# Mutating an antibody Fv against a Chitinimonas arctica fimbrial protein

The target is a fimbrial protein from Chitinimonas arctica, or possibly one domain of it. The site spans several strands and their neighbouring loops, mixing hydrophobic side chains, accessible backbone and a few charges.

Target sequence: MPTFGKTCIAQADTWVPLYTAGAGKAPTFNLNMVNCSAGVVTVGFAIGTAGVTNGDRLEFNTPLDPAGQISNVLERTGIQMSAGESIYVRASAANVVDARAYGYED

Starting Fv: VH: EVQLVQSGAEVKKPGSSVKVSCKASGGTLSYYTISWVRQAPGQGLEWMGVIQAGVGWTNYAQKFQGRVTITADESTSTAYMELSSLRSEDTAVYYCARKHLLQPTDHYWGQGTLVTVSS VL: NFMLTQPHSVSESPGKTVTISCTRSSGNIGLYEVQWYQQRPGSAPTTVIYENNKRPSGVPDRFSGSIDSSSNSASLTISGLKTEDEADYYCQSSDSEDSSKVFGGGTKLTVL

The structures and binding changes described here are a model's predictions, not experimental observations. Binder residues are marked heavy or light, and all others belong to the target. Numbering runs sequentially along each chain rather than following an antibody scheme.

At the start, heavy CDR-H2 lies against S37, G39, V40, A93 and A94, while CDR-H3 reaches P63. The light chain covers Q11 to W15 and extends to A50, F60 and Y88. Heavy K99 and light K101 form salt bridges with D13, as light E33 does with R90. Each mutant is built on and compared with the working design, the best one so far.

## Light S99R

With light S99R, predicted affinity falls sharply. The serine, in CDR-L3, rests against Q11 and hydrogen-bonds to the backbone of A12. The mutant cannot be placed reliably on the target, so we can only infer that arginine is too long for such a close approach to the backbone. The serine stays.

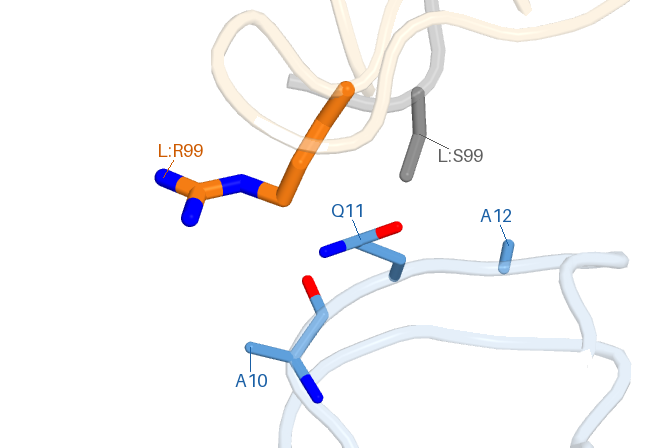
Light S99R beside target A10, Q11 and A12, with the old side chain gray, the new one orange and the target residues blue. Here and below, any dashes link polar atoms that lie close in one sampled model; a bond that most other predictions lack is treated as absent in the text.

## Heavy V55Y

Heavy V55Y makes predicted binding much weaker. This CDR-H2 valine sits against S37 and G39, right beside a backbone hydrogen bond between heavy G54 and G39. No trustworthy complex emerges for the tyrosine, whose ring plausibly holds the two loops apart. The starting Fv remains the working design.

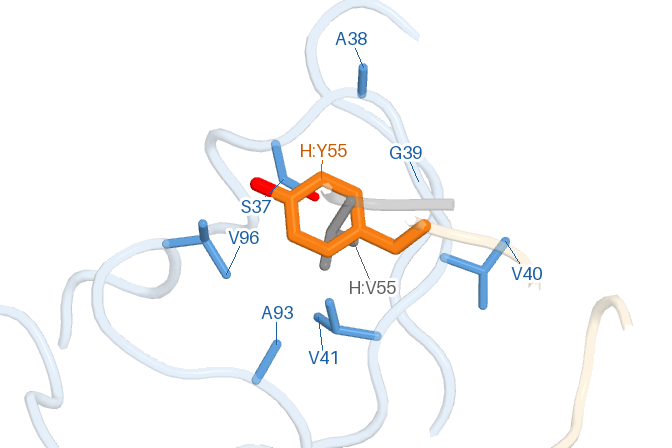
Heavy V55Y with target S37 to V41, A93 and V96.

## Light S94V

Predicted affinity rises with light S94V. The CDR-L3 serine only grazes T14, and the valine brushes A12, D13 and T14. Elsewhere, light S99 loses its packing against Q11 and light E33 comes near the like-charged D13, neither an obvious benefit. Valine may fill the space a little better, but the contacts do not clearly explain the gain. The mutation is carried forward.

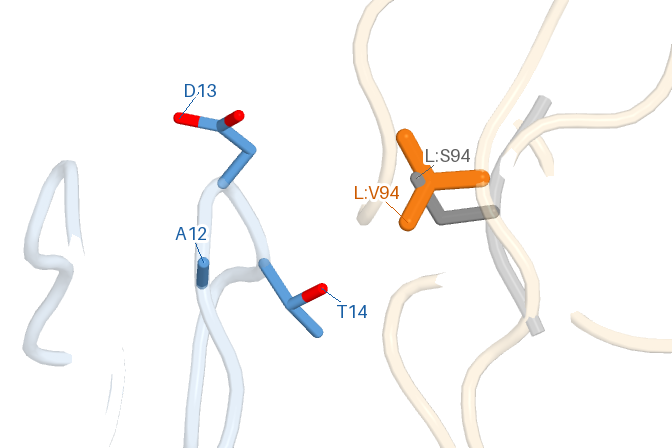
Light S94V next to target A12, D13 and T14.

## Heavy T33I and light G30L

Combining heavy T33I with light G30L gives stronger predicted binding. In CDR-L1, the glycine makes only glancing contact with W15 and V52, whereas the leucine lies against G51 and T53 and forms a main-chain hydrogen bond with V52. In CDR-H1, the threonine has no consistent partner and the isoleucine just reaches S92.

Heavy L101 also settles onto T42, light L31 leaves G51, and light E33 is no longer close to D13. The new hold on the G51 to T53 loop looks the likeliest cause, although neither mutation is tested alone. Both join the working design.

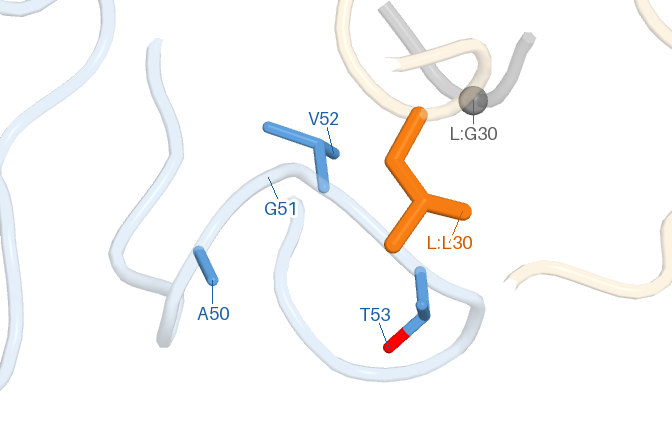
Light G30L alongside target A50 to T53.

## Light L30I/L31Y

Light L30I/L31Y brings a large fall in predicted affinity. Both leucines pair their backbones with the target's, light L30 with V52 and light L31 with W15, and the latter also leans on Y88. The model finds no dependable arrangement for the mutant. Branching near the backbone or a bulky ring could each upset that pairing, and the two effects cannot be separated. Both leucines are retained.

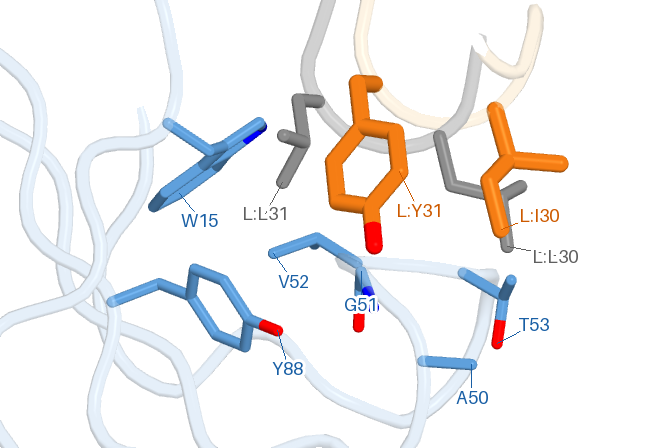
Light L30I/L31Y among target W15, A50 to T53 and Y88.

## Heavy W57L and light L31V

Predicted binding is weaker when heavy W57L accompanies light L31V. The CDR-H2 tryptophan spreads over A12, A93 and A94, while leucine merely skims A94 and V96. Light V31 keeps the backbone bond to W15 and packs against W15 and Y88. Heavy K99 regains a salt bridge with D13 that had loosened, but heavy G54 loses its bond to G39.

A broad ring suits a patch of alanines, so losing it is a reasonable explanation, though the valine may contribute. Neither mutation is kept.

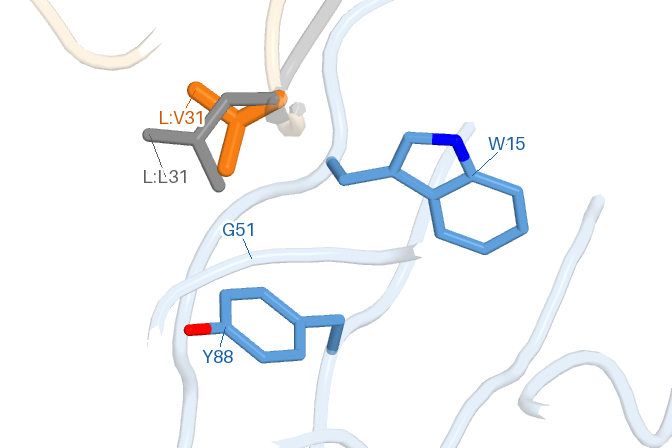
Light L31V with target W15, G51 and Y88.

## Heavy K99R

Heavy K99R leaves predicted affinity essentially unchanged. In the working design this CDR-H3 lysine hardly reaches D13, and arginine turns that into a salt bridge. The cost of desolvating the charges and ordering a long side chain may cancel the benefit. The lysine stays.

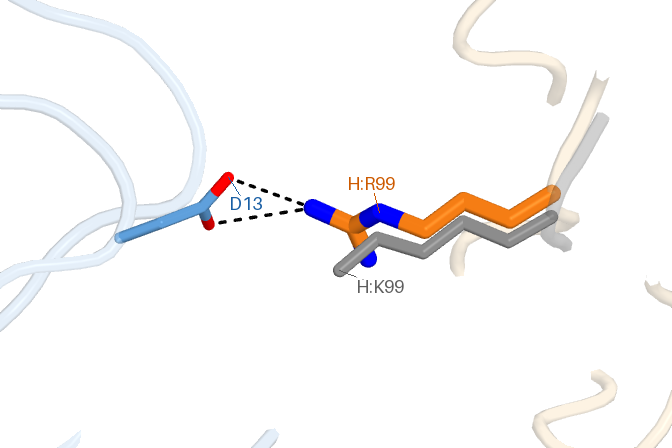
Heavy K99R and target D13.

## Heavy L101F and light L31V

For heavy L101F together with light L31V, predicted binding is far weaker. Heavy L101 in CDR-H3 rests on T42, and light L31 engages W15 and Y88, but the mutant's placement is too uncertain to read new contacts. Phenylalanine may crowd the strand. However, both mutants containing light L31V lose ground, so the valine is also suspect. The pair is dropped.

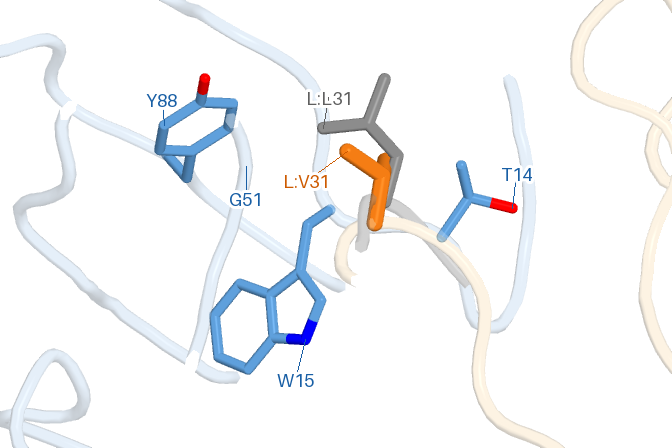
Light L31V amid target T14, W15, G51 and Y88.

## Light S96G

Light S96G raises predicted affinity. By now this CDR-L3 serine makes only faint contact with Q11, and glycine is similarly marginal against Q11 and T14. The contacts offer no explanation, though glycine might allow a more comfortable loop conformation. It enters the working design.

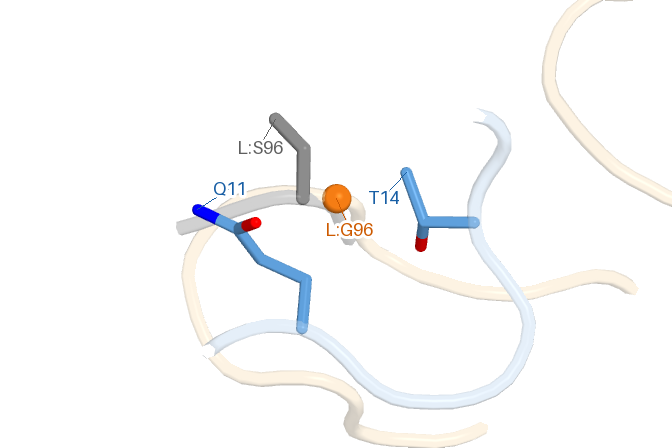
Light S96G near target Q11 and T14.

## Heavy L102R and light E51L/S100A

Predicted binding becomes stronger with heavy L102R and light E51L/S100A. In CDR-H3, arginine preserves the leucine's packing against P63, adds V40 and forms a salt bridge with D65. Its neighbour, heavy L101, picks up V40 and V41. In CDR-L2, light L51 keeps the glutamate's contact with F60 and trades a hydrogen bond to N61 for packing. Light position 100 has no lasting contact as either serine or alanine.

Arginine's aliphatic stem and charged tip seem well matched to a proline beside an aspartate, and leucine is a natural partner for F60. Their shares of the gain are unresolved, and all three mutations go forward.

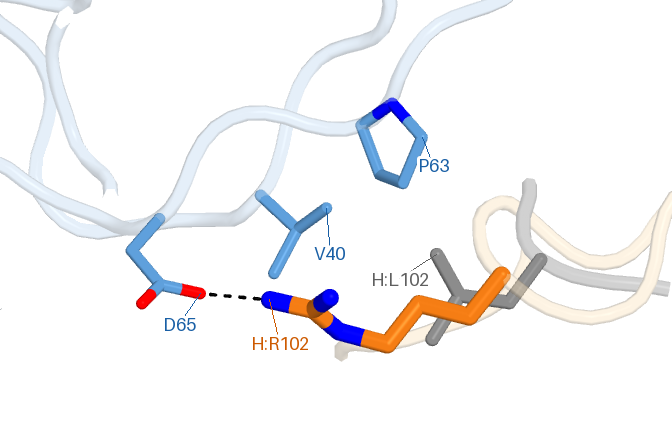
Heavy L102R with target V40, P63 and D65.

## Heavy G54L

Predicted affinity falls steeply with heavy G54L. The CDR-H2 glycine hydrogen-bonds to G39, backbone to backbone. In the mutant the Fv sits differently on the target, with the leucine against G22 and A23. The original arrangement probably has no room for this side chain, or needs a turn that glycine makes more easily. Glycine is retained.

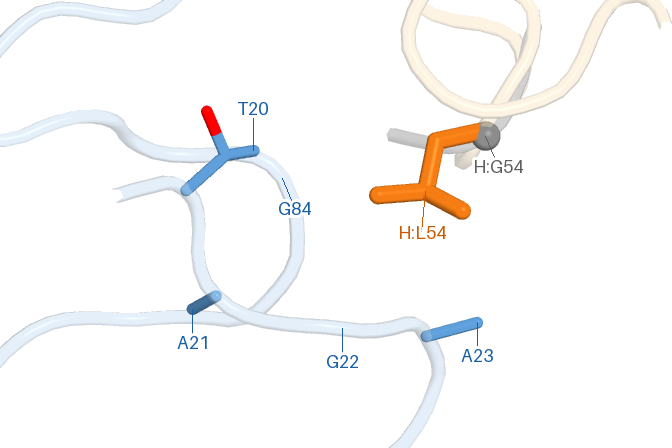
Heavy G54L near target T20 to A23 and G84, with the old binder superimposed on the new pose.

## Light Y32T

With light Y32T, predicted binding is about the same. Tyrosine and threonine both lie against T14, suggesting that this CDR-L1 contact does not need a ring. The working design keeps its tyrosine.

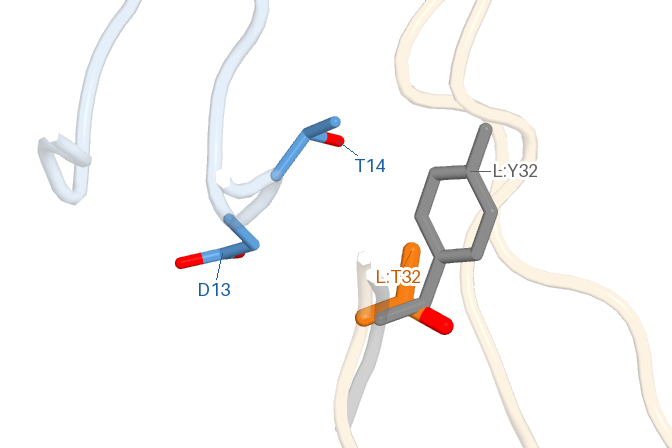
Light Y32T beside target D13 and T14.

## Heavy Y31E and light Y32F/E97K

Predicted affinity holds roughly level for heavy Y31E with light Y32F/E97K. The CDR-H1 tyrosine's packing against V40 disappears with glutamate, light F32 still meets T14, and light position 97 has no regular partner with either charge. These positions appear tolerant, although opposing effects could be cancelling. None of the mutations is adopted.

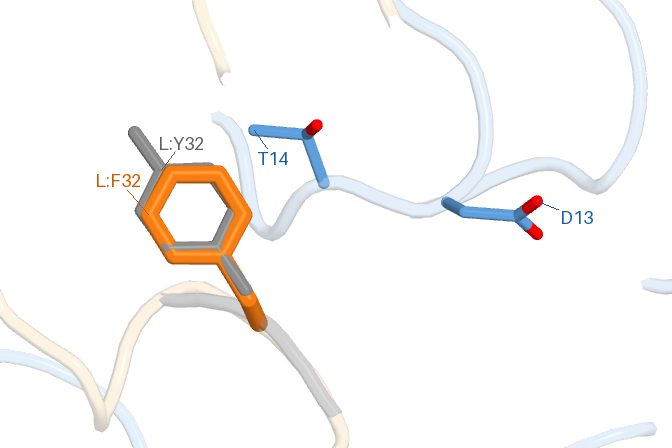
Light Y32F beside target D13 and T14.

## Heavy R102N

Heavy R102N leads to much weaker predicted binding. Asparagine sits against N61 and P63 but gives up V40 and the D65 salt bridge. Packing is also lost between heavy L101 and V41, light L30 and V52, and light L51 and N61. This single mutation suggests that arginine helps seat the wider interface, and it stays.

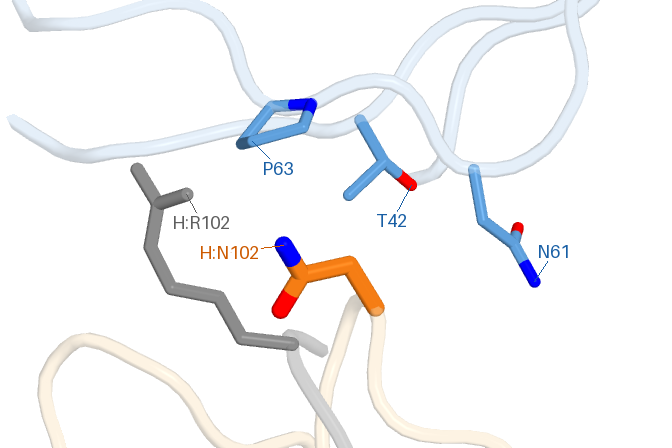
Heavy R102N with target T42, N61 and P63, with the old binder overlaid on the new pose.

## Heavy R102M and light L30W

Pairing heavy R102M with light L30W makes predicted affinity fall a long way. Methionine contacts T42 and P63 but cannot form the salt bridge. Heavy L101 loses V40 and V41, and heavy V55 loses V96. The tryptophan preserves the leucine's contacts with G51 to T53, including the backbone bond, while light L31 gains packing against W15. Given the asparagine result, removing arginine is the likelier cause, though tryptophan is not cleared. Both mutations are discarded.

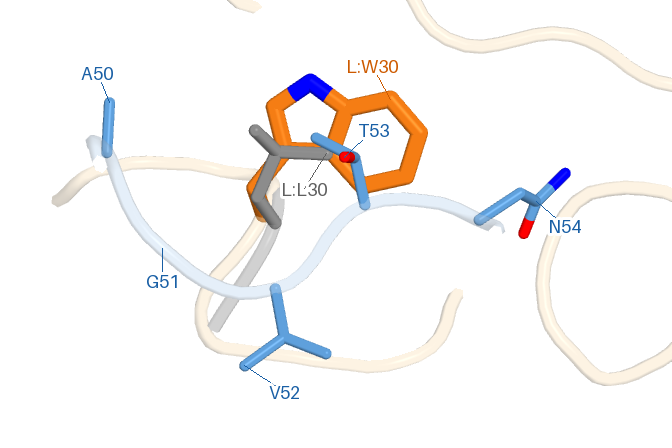
Light L30W along target A50 to N54.

## The resulting design and what the target favors

The best design carries heavy T33I/L102R and light G30L/E51L/S94V/S96G/S100A. Its predicted binding is far stronger than the starting Fv's, and its interface is modelled with confidence.

Final Fv: VH: EVQLVQSGAEVKKPGSSVKVSCKASGGTLSYYIISWVRQAPGQGLEWMGVIQAGVGWTNYAQKFQGRVTITADESTSTAYMELSSLRSEDTAVYYCARKHLRQPTDHYWGQGTLVTVSS VL: NFMLTQPHSVSESPGKTVTISCTRSSGNILLYEVQWYQQRPGSAPTTVIYLNNKRPSGVPDRFSGSIDSSSNSASLTISGLKTEDEADYYCQSVDGEDSAKVFGGGTKLTVL

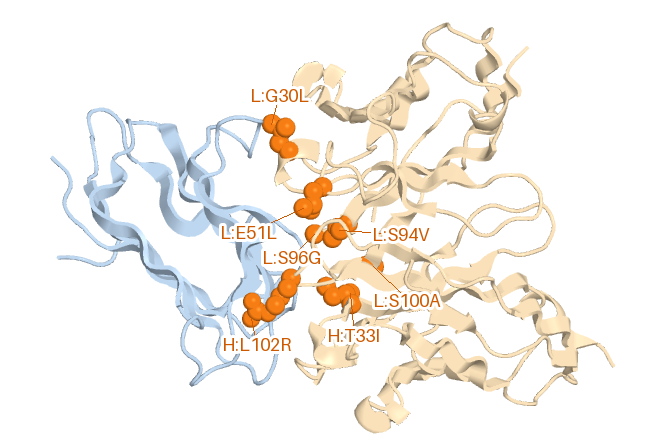
The whole final complex, with the target pale blue, the binder pale orange and side chains that differ from the start as orange spheres.

On the heavy chain, the predictions favor arginine at 102, crossing P63 to D65, beside leucine at 101 on V40 to T42. They also favor glycine at 54 and a compact valine at 55 against the G39 loop, and probably tryptophan at 57 over the alanine patch.

On the light chain, they favor leucines at 30 and 31 with their backbone bonds intact, and leucine at 51 against F60, although this evidence comes from combined mutations. Valine at 94 and glycine at 96 each help despite little contact, and serine suits 99. Light E33 and K101 retain their salt bridges but are untested, while light 32 accepts several side chains.

The changes to avoid are added bulk where the binder meets target backbone, especially at heavy 54, heavy 55 and light 99, and loss of the heavy 102 arginine. An extra salt bridge alone need not raise predicted affinity: the one favored here comes with close packing around it.